Fitting a minibinder to a Microvirga DUF6894 protein

A surface that mixes greasy, aromatic, polar and charged side chains poses a chemical problem: a binder must cover the nonpolar parts without leaving buried polar groups short of partners. Here that surface spans helices, strands and loops of a DUF6894 domain-containing protein from Microvirga. All structures are modelled, so every effect on binding is a prediction and none is a measurement.

Target sequence: MPRFYIDLRSHFGTTEDPEGVELPDIATAKAEALKIAASLSGNWAHLPPQYSADIRIEIMSEDLRPLLMIPYFEIASSSLESNLLDQQM

Starting binder sequence: SELEREARRLELRIYRAVAEESLEYYGELVAENPDDKRIQRTARGMMRNLRRALREIAREEAELA

The predicted pose of the binder on its target:
């Protein structure tokens, strides 16, 4: 089972994932990263844009090679889309 | 110039306000999610970074005083 490291980068610095998580593939790792971001994002929309626009997630391989970077606009869009789908169901 | 220093003082005031508000938010998130290890780790990491930023803001404010 591959291990992925999900780091959060922001204007104030990087929060590194010291343990990582074993997930079957990168698509699952992306979904996990977006879930974590949604949990943390409650005050991001209230920040001045220069502070929120720098927020991003970087998913790293076990060898600490960057695999995927998820920028703030994708995090924000994904959260809104998920919320709308939940309301429809 | 004095205009540039005053602009920087204003910028630091905003930066401090953002950092303090964010620190309170993540502190509450940690308290409200005691069993979620991912939230605990990531929010505490954010708080660590915010505390460091607040120390650097205070240092620069003193230099500009």
């Amino acid at each position: 089972m591959p291990r992925f490291y999900i780091d959060l980068r922001s204007h104030f610095g990087t929060t590194e994932d010291p343990e990582g998580v074993e997930l079957p593939d990168i698509a699952t790792a992306k979904a996990e990263a977006l879930k974590i971001a949604a949990s943390l994002s409650g005050n991001w929309a209230h920040l001045p844009p220069q502070y929120s626009a720098d927020i991003r997630i970087e998913i790293m391989s076990e060898d600490l090679r960057p695999l995927l970077m998820i920028p703030y606009f994708e995090i924000a869009s994904s959260s809104l889309e998920s919320n709308l789908l939940d309301q429809q169901m | 110039s004095e205009l540039e220093r005053e602009a920087r003082r204003l910028e630091l005031r905003i930066y401090r306000a953002v950092a303090e508000e964010s620190l309170e938010y993540y502190g509450e998130l940690v308290a409200e999610n005691p069993d979620d290890k991912r939230i605990q780790r990531t929010a505490r990491g954010m708080m660590r970074n915010l505390r460091r930023a607040l120390r650097e803001i205070a240092r620069e404010e003193a230099e500009l005083a």

The 65-residue binder has two helices and begins without a reliable placement on the target. Each round swaps binder residues in the working design, meaning the best one so far, and is compared with it.

Round 1. What follows from Y to L at position 15 and S to Y at position 22, both in the first helix?

Prediction: The pair is disfavored by the calculation. One site loses an aromatic ring and the other gains one, but the binder has no dependable placement before or after, so contacts cannot explain the result.

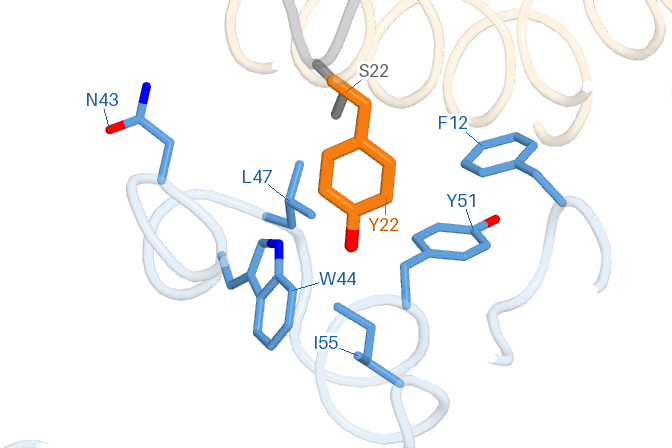
S to Y at position 22 near target F12, W44 and Y51, with the old side chain gray, the new one orange and target residues blue. Here and below, any dashes link polar atoms that lie close in one sampled model; the text goes by what most predictions agree on, which may be fewer bonds.

Round 2. How does V to Q at position 18, in the first helix, fare?

Prediction: This is a poorer predicted binder. A small nonpolar side chain becomes a longer amide, which is costly to bury without a partner. With the docking still uncertain, that is only a possible cause.

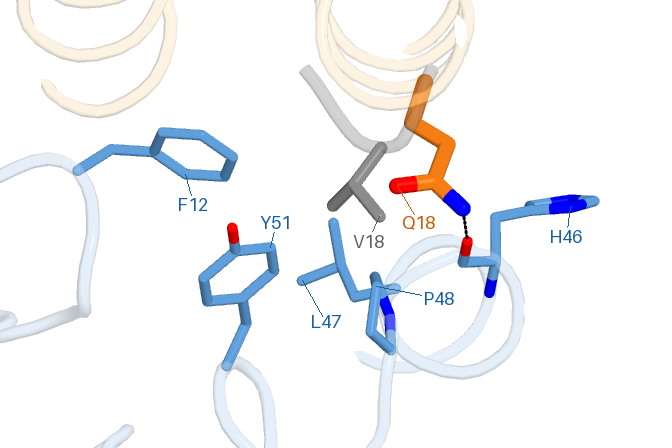
V to Q at position 18, with target F12, P48 and Y51.

Round 3. What about L to S at position 50, in the second helix?

Prediction: The modelled interaction gets weaker. Serine offers less nonpolar surface and supports a helix less well than leucine, though neither version settles on the target clearly enough to show whether this matters.

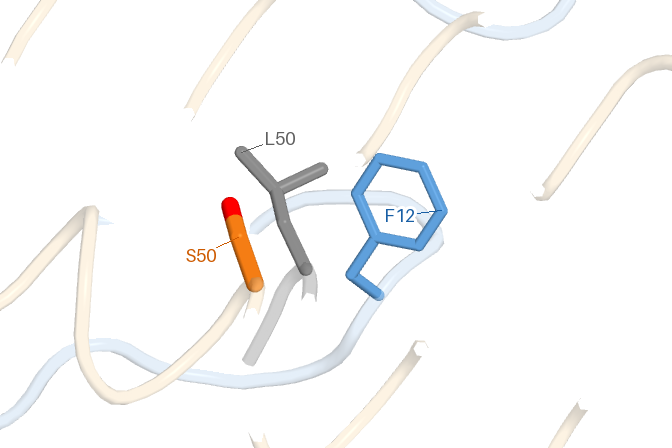
L to S at position 50, with target F12.

Round 4. What does R to Q at position 38, in the second helix, do?

Prediction: It is expected to reduce affinity. A positive charge goes, but there are no trustworthy contacts to connect with the loss.

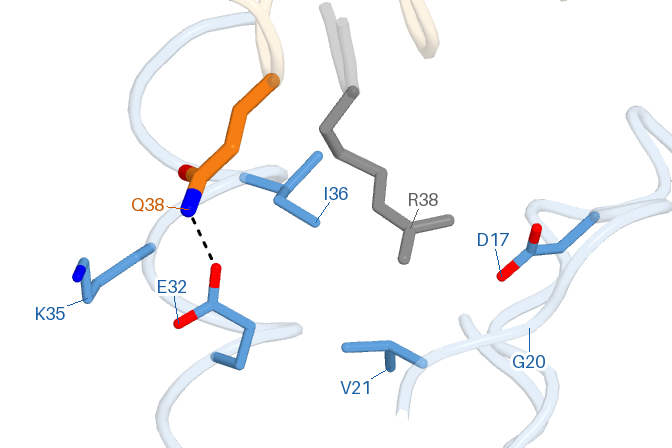
R to Q at position 38, with target D17, E32 and I36.

Round 5. How does A to L at position 19 affect the design?

Prediction: The calculation disfavors it. Extra nonpolar bulk on the first helix leaves the binder's position unresolved, and the reason for the decline is unclear.

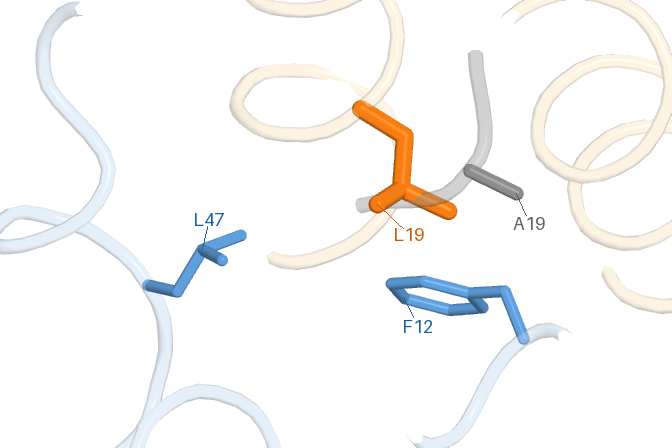
A to L at position 19, with target F12 and L47.

Round 6. What comes of E to L at position 21 with Y to H at position 26?

Prediction: The result is a poorer predicted binder. The first helix loses a charge and takes a smaller ring, still without a definite docking. The two effects cannot be separated.

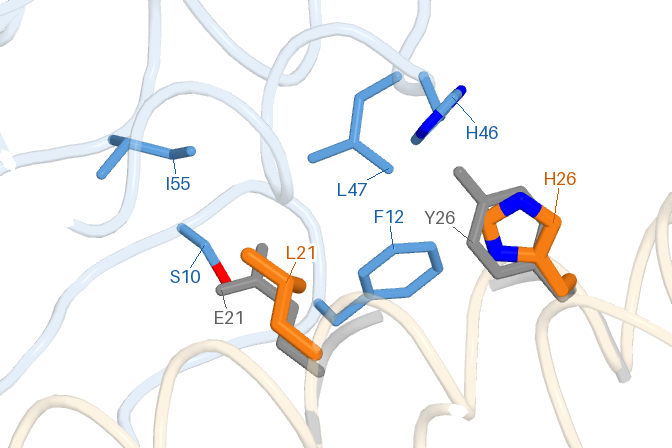
E to L at position 21 and Y to H at position 26, with target F12, H46 and L47 and the old binder overlaid on the new pose.

Round 7. And I to H at position 39 with G to Y at position 45?

Prediction: Modelled binding weakens. Both swaps put rings on the second helix, but no credible interface emerges to explain their effect. The starting sequence remains the working design.

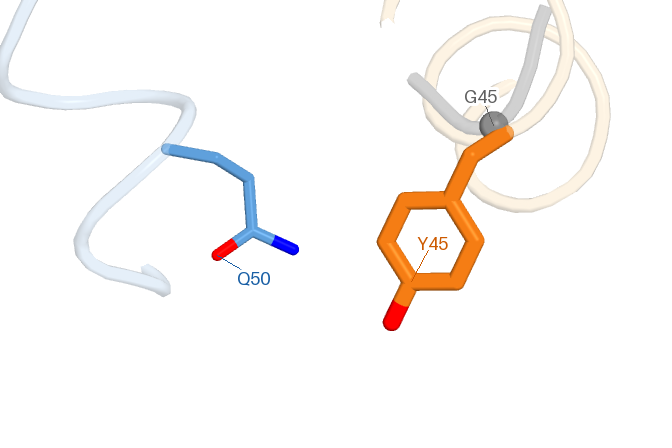
G to Y at position 45, with target Q50 and the old binder overlaid on the new pose.

Round 8. What happens with T to I at position 42, in the second helix?

Prediction: This is a better predicted binder, and it becomes the working design. The binder now has a well-defined placement, with I42 resting against target L8 and T15 on the strands and L40 on a helix. Isoleucine keeps threonine's branched shape but replaces the hydroxyl with hydrocarbon, which probably suits this largely nonpolar patch and anchors the binder.

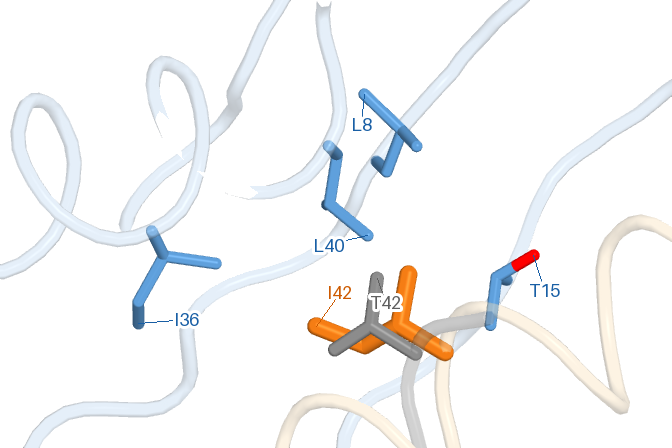
T to I at position 42, with target L8, T15 and L40.

Round 9. What is the effect of V to I at position 18?

Prediction: The swap is disfavored by the calculation. Both side chains lie against target F12, P48 and Y51, so the contacts do not explain the difference. Valine may already fill the space among these rings.

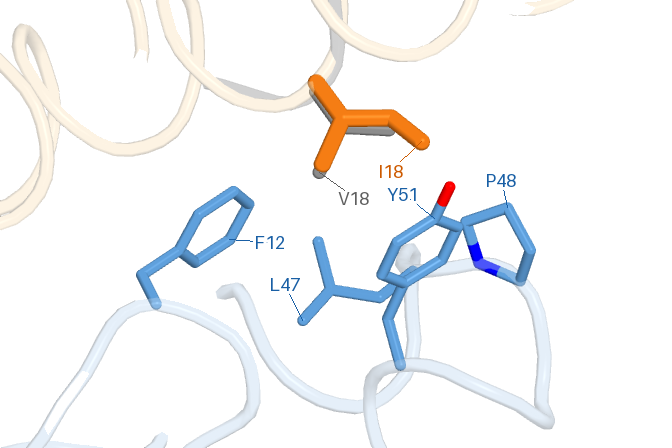
V to I at position 18, with target F12, P48 and Y51.

Round 10. How do E to Y at position 21 and M to Y at position 46 fare together?

Prediction: They are expected to reduce affinity, and the placement becomes uncertain again. Binder E21 only grazes target N43, while M46 sits against target L8. A rigid ring may fit there less easily than flexible methionine, though either swap could be responsible.

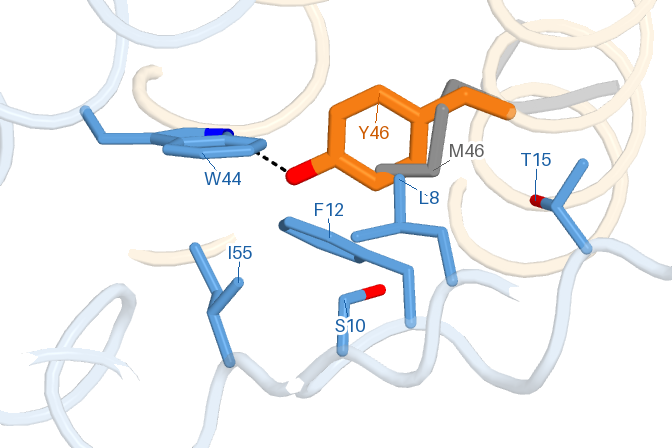
M to Y at position 46, with target L8, S10 and T15.

Round 11. What results from R to W at position 41 and A to Y at position 53?

Prediction: The modelled interaction gets weaker. In the working design, R41 leans on target P18 and A53 on target F12. With large aromatics at both of these second-helix sites, no reliable docking remains. Crowding or the lost charge could contribute.

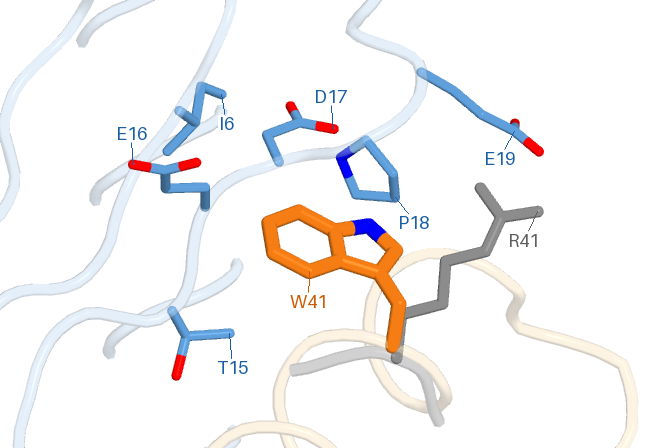
R to W at position 41, with target D17, P18 and E19.

Round 12. What about R to Y at position 38 with N to I at position 49?

Prediction: This is a far poorer predicted binder, with no settled placement. Binder R38 lies against target I36, while N49 touches target F12 and G13 and hydrogen bonds to the backbone of target T14. Isoleucine's side chain cannot make that bond, a plausible cost, although the tyrosine may share the blame.

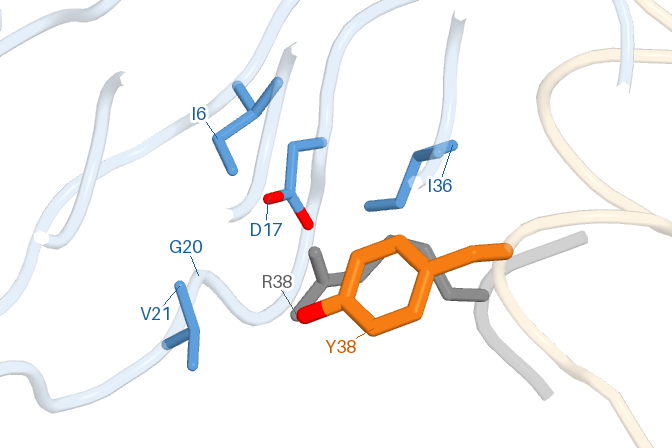
R to Y at position 38, with target D17, V21 and I36.

Round 13. How does I to F at position 39 fare by itself?

Prediction: The calculation strongly disfavors it. Binder I39 nestles against target S39, and phenylalanine leaves the whole docking in doubt. This spot on the target helix probably has little room for a broad, flat ring.

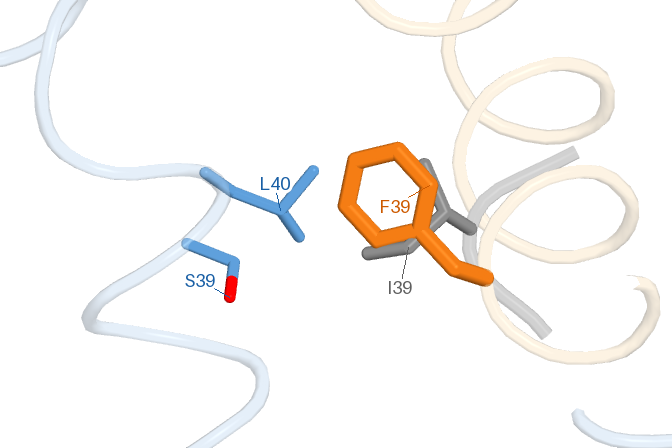
I to F at position 39, with target S39 and L40.

Round 14. What follows from I to L at position 14 and R to H at position 38?

Prediction: The pair is expected to enhance affinity, and both swaps enter the working design. Binder I14 only brushes target P48, whereas L14 packs against target Y51. H38 keeps arginine's contact with target I36. Elsewhere, binder R41 gains a hydrogen bond to the backbone of target I6, and binder A53 loses touch with target F12. Leucine's different branching may reach the tyrosine better, but neither swap is tested alone.

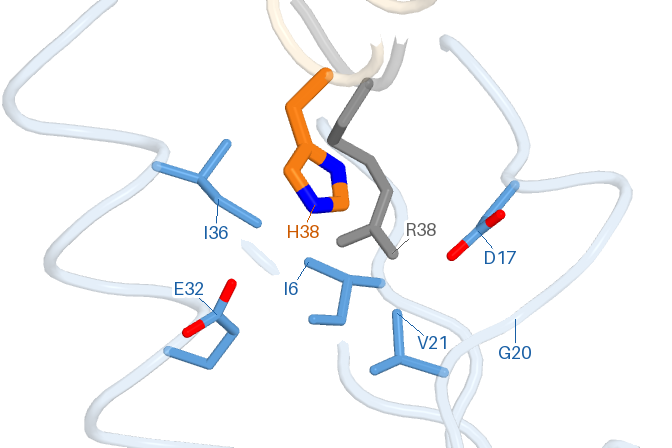
R to H at position 38, with target I6, E32 and I36.

Round 15. What does Y to D at position 15 do?

Prediction: The modelled interaction gets much stronger, and the swap is carried forward. Binder Y15 lies against target H11, F12 and Y51. D15 instead hydrogen bonds to target Y51 through both its side chain and its backbone. Binder A19 and A53 come into contact with target F12, while binder N49 moves off it. A carboxylate is a good partner for a tyrosine hydroxyl, and removing the bulky ring may also let the helices settle around F12.

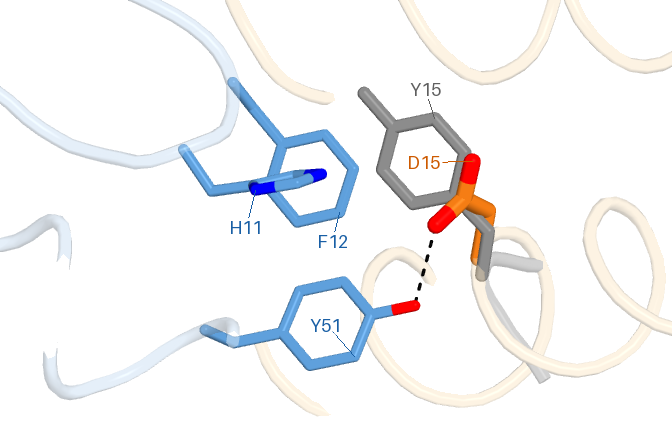
Y to D at position 15, with target H11, F12 and Y51.

Round 16. What comes of R to K at position 41 with M to T at position 46?

Prediction: Predicted affinity falls sharply. Binder R41 by now forms salt bridges with target D17 and E19 and rests on P18 and E19, whereas K41 keeps only the bridge to D17. T46 retains the backbone hydrogen bond to target T15 and adds a side-chain bond, but gives up methionine's packing against target L8 and S10.

Binder S22 and Y26 gain hydrogen bonds to target N43, yet binder Y25 and L29 lose their bond and packing, respectively, with target L40, and binder I42 leaves target T15. The new polar contacts apparently cannot repay these losses, which belong to the pair of swaps.

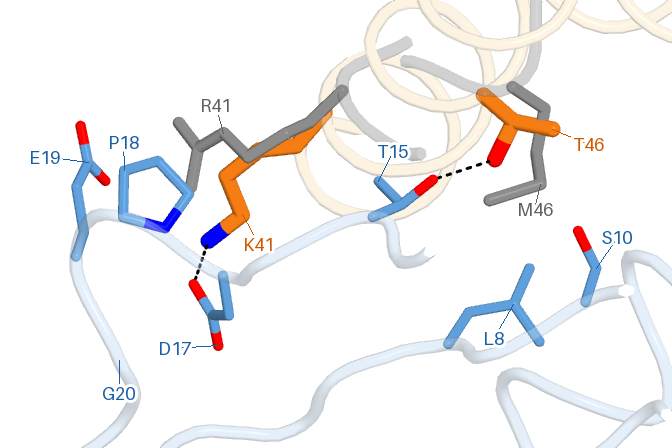
R to K at position 41 and M to T at position 46, with target L8, T15, D17 and E19.

Round 17. How do D to A at position 15 and V to M at position 18 fare?

Prediction: They give a much poorer predicted binder. A15 loses aspartate's hydrogen bonds and hardly reaches target Y51. M18 keeps valine's contacts with target P48 and Y51 but loses F12. This suggests that small size alone is not enough at position 15, although the methionine could also account for the drop.

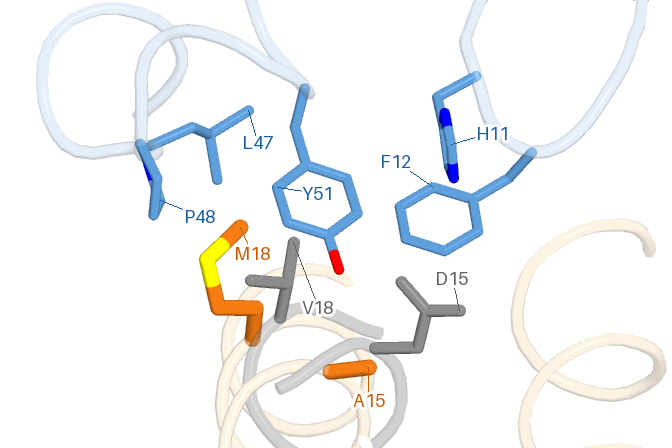
D to A at position 15 and V to M at position 18, with target F12, P48 and Y51.

The best design overall comes from round 15. It carries L14, D15, H38 and I42, has a confidently modelled interface, and is a far better predicted binder than the start.

Final binder sequence: SELEREARRLELRLDRAVAEESLEYYGELVAENPDDKHIQRIARGMMRNLRRALREIAREEAELA

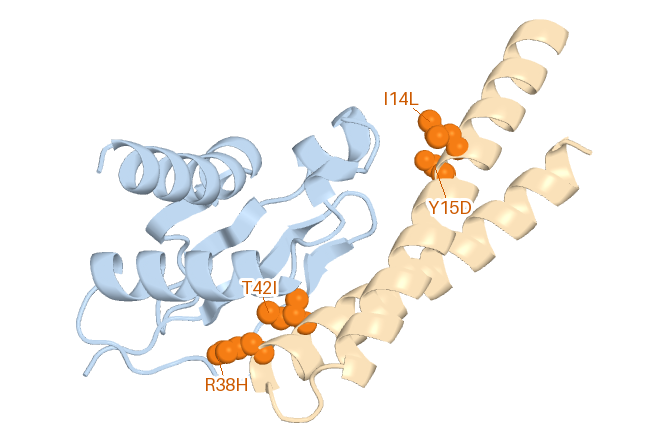
The final complex, with the target pale blue, the binder pale orange and side chains that differ from the start as orange spheres.

On the binder's second helix, the predictions favor branched, nonpolar I42 against target L8, T15 and L40, with flexible M46 beside it on the strands. They keep arginine at 41 for target D17 and E19, and a hydrogen-bonding side chain, N49, for the backbone of target T14. Binder H38 and I39 meet target I36 and S39.

On the first helix, they favor a short hydrogen-bond acceptor, D15, and nonpolar L14 at target Y51, with compact V18 among target F12, P48 and Y51. Binder A19, together with L50 and A53 from the second helix, also covers target F12. Binder Y25 hydrogen bonds to the backbone of target L40 and G42, binder Y26 bonds to target W44, and binder L29 rests on target L40.

The calculations argue against phenylalanine at binder position 39 and larger side chains at 18. With less certainty, since these swaps come in pairs, they also discourage aromatics at 41, 46 and 53, shortening the side chains at 41 and 46, and removing the polar groups at 15 and 49.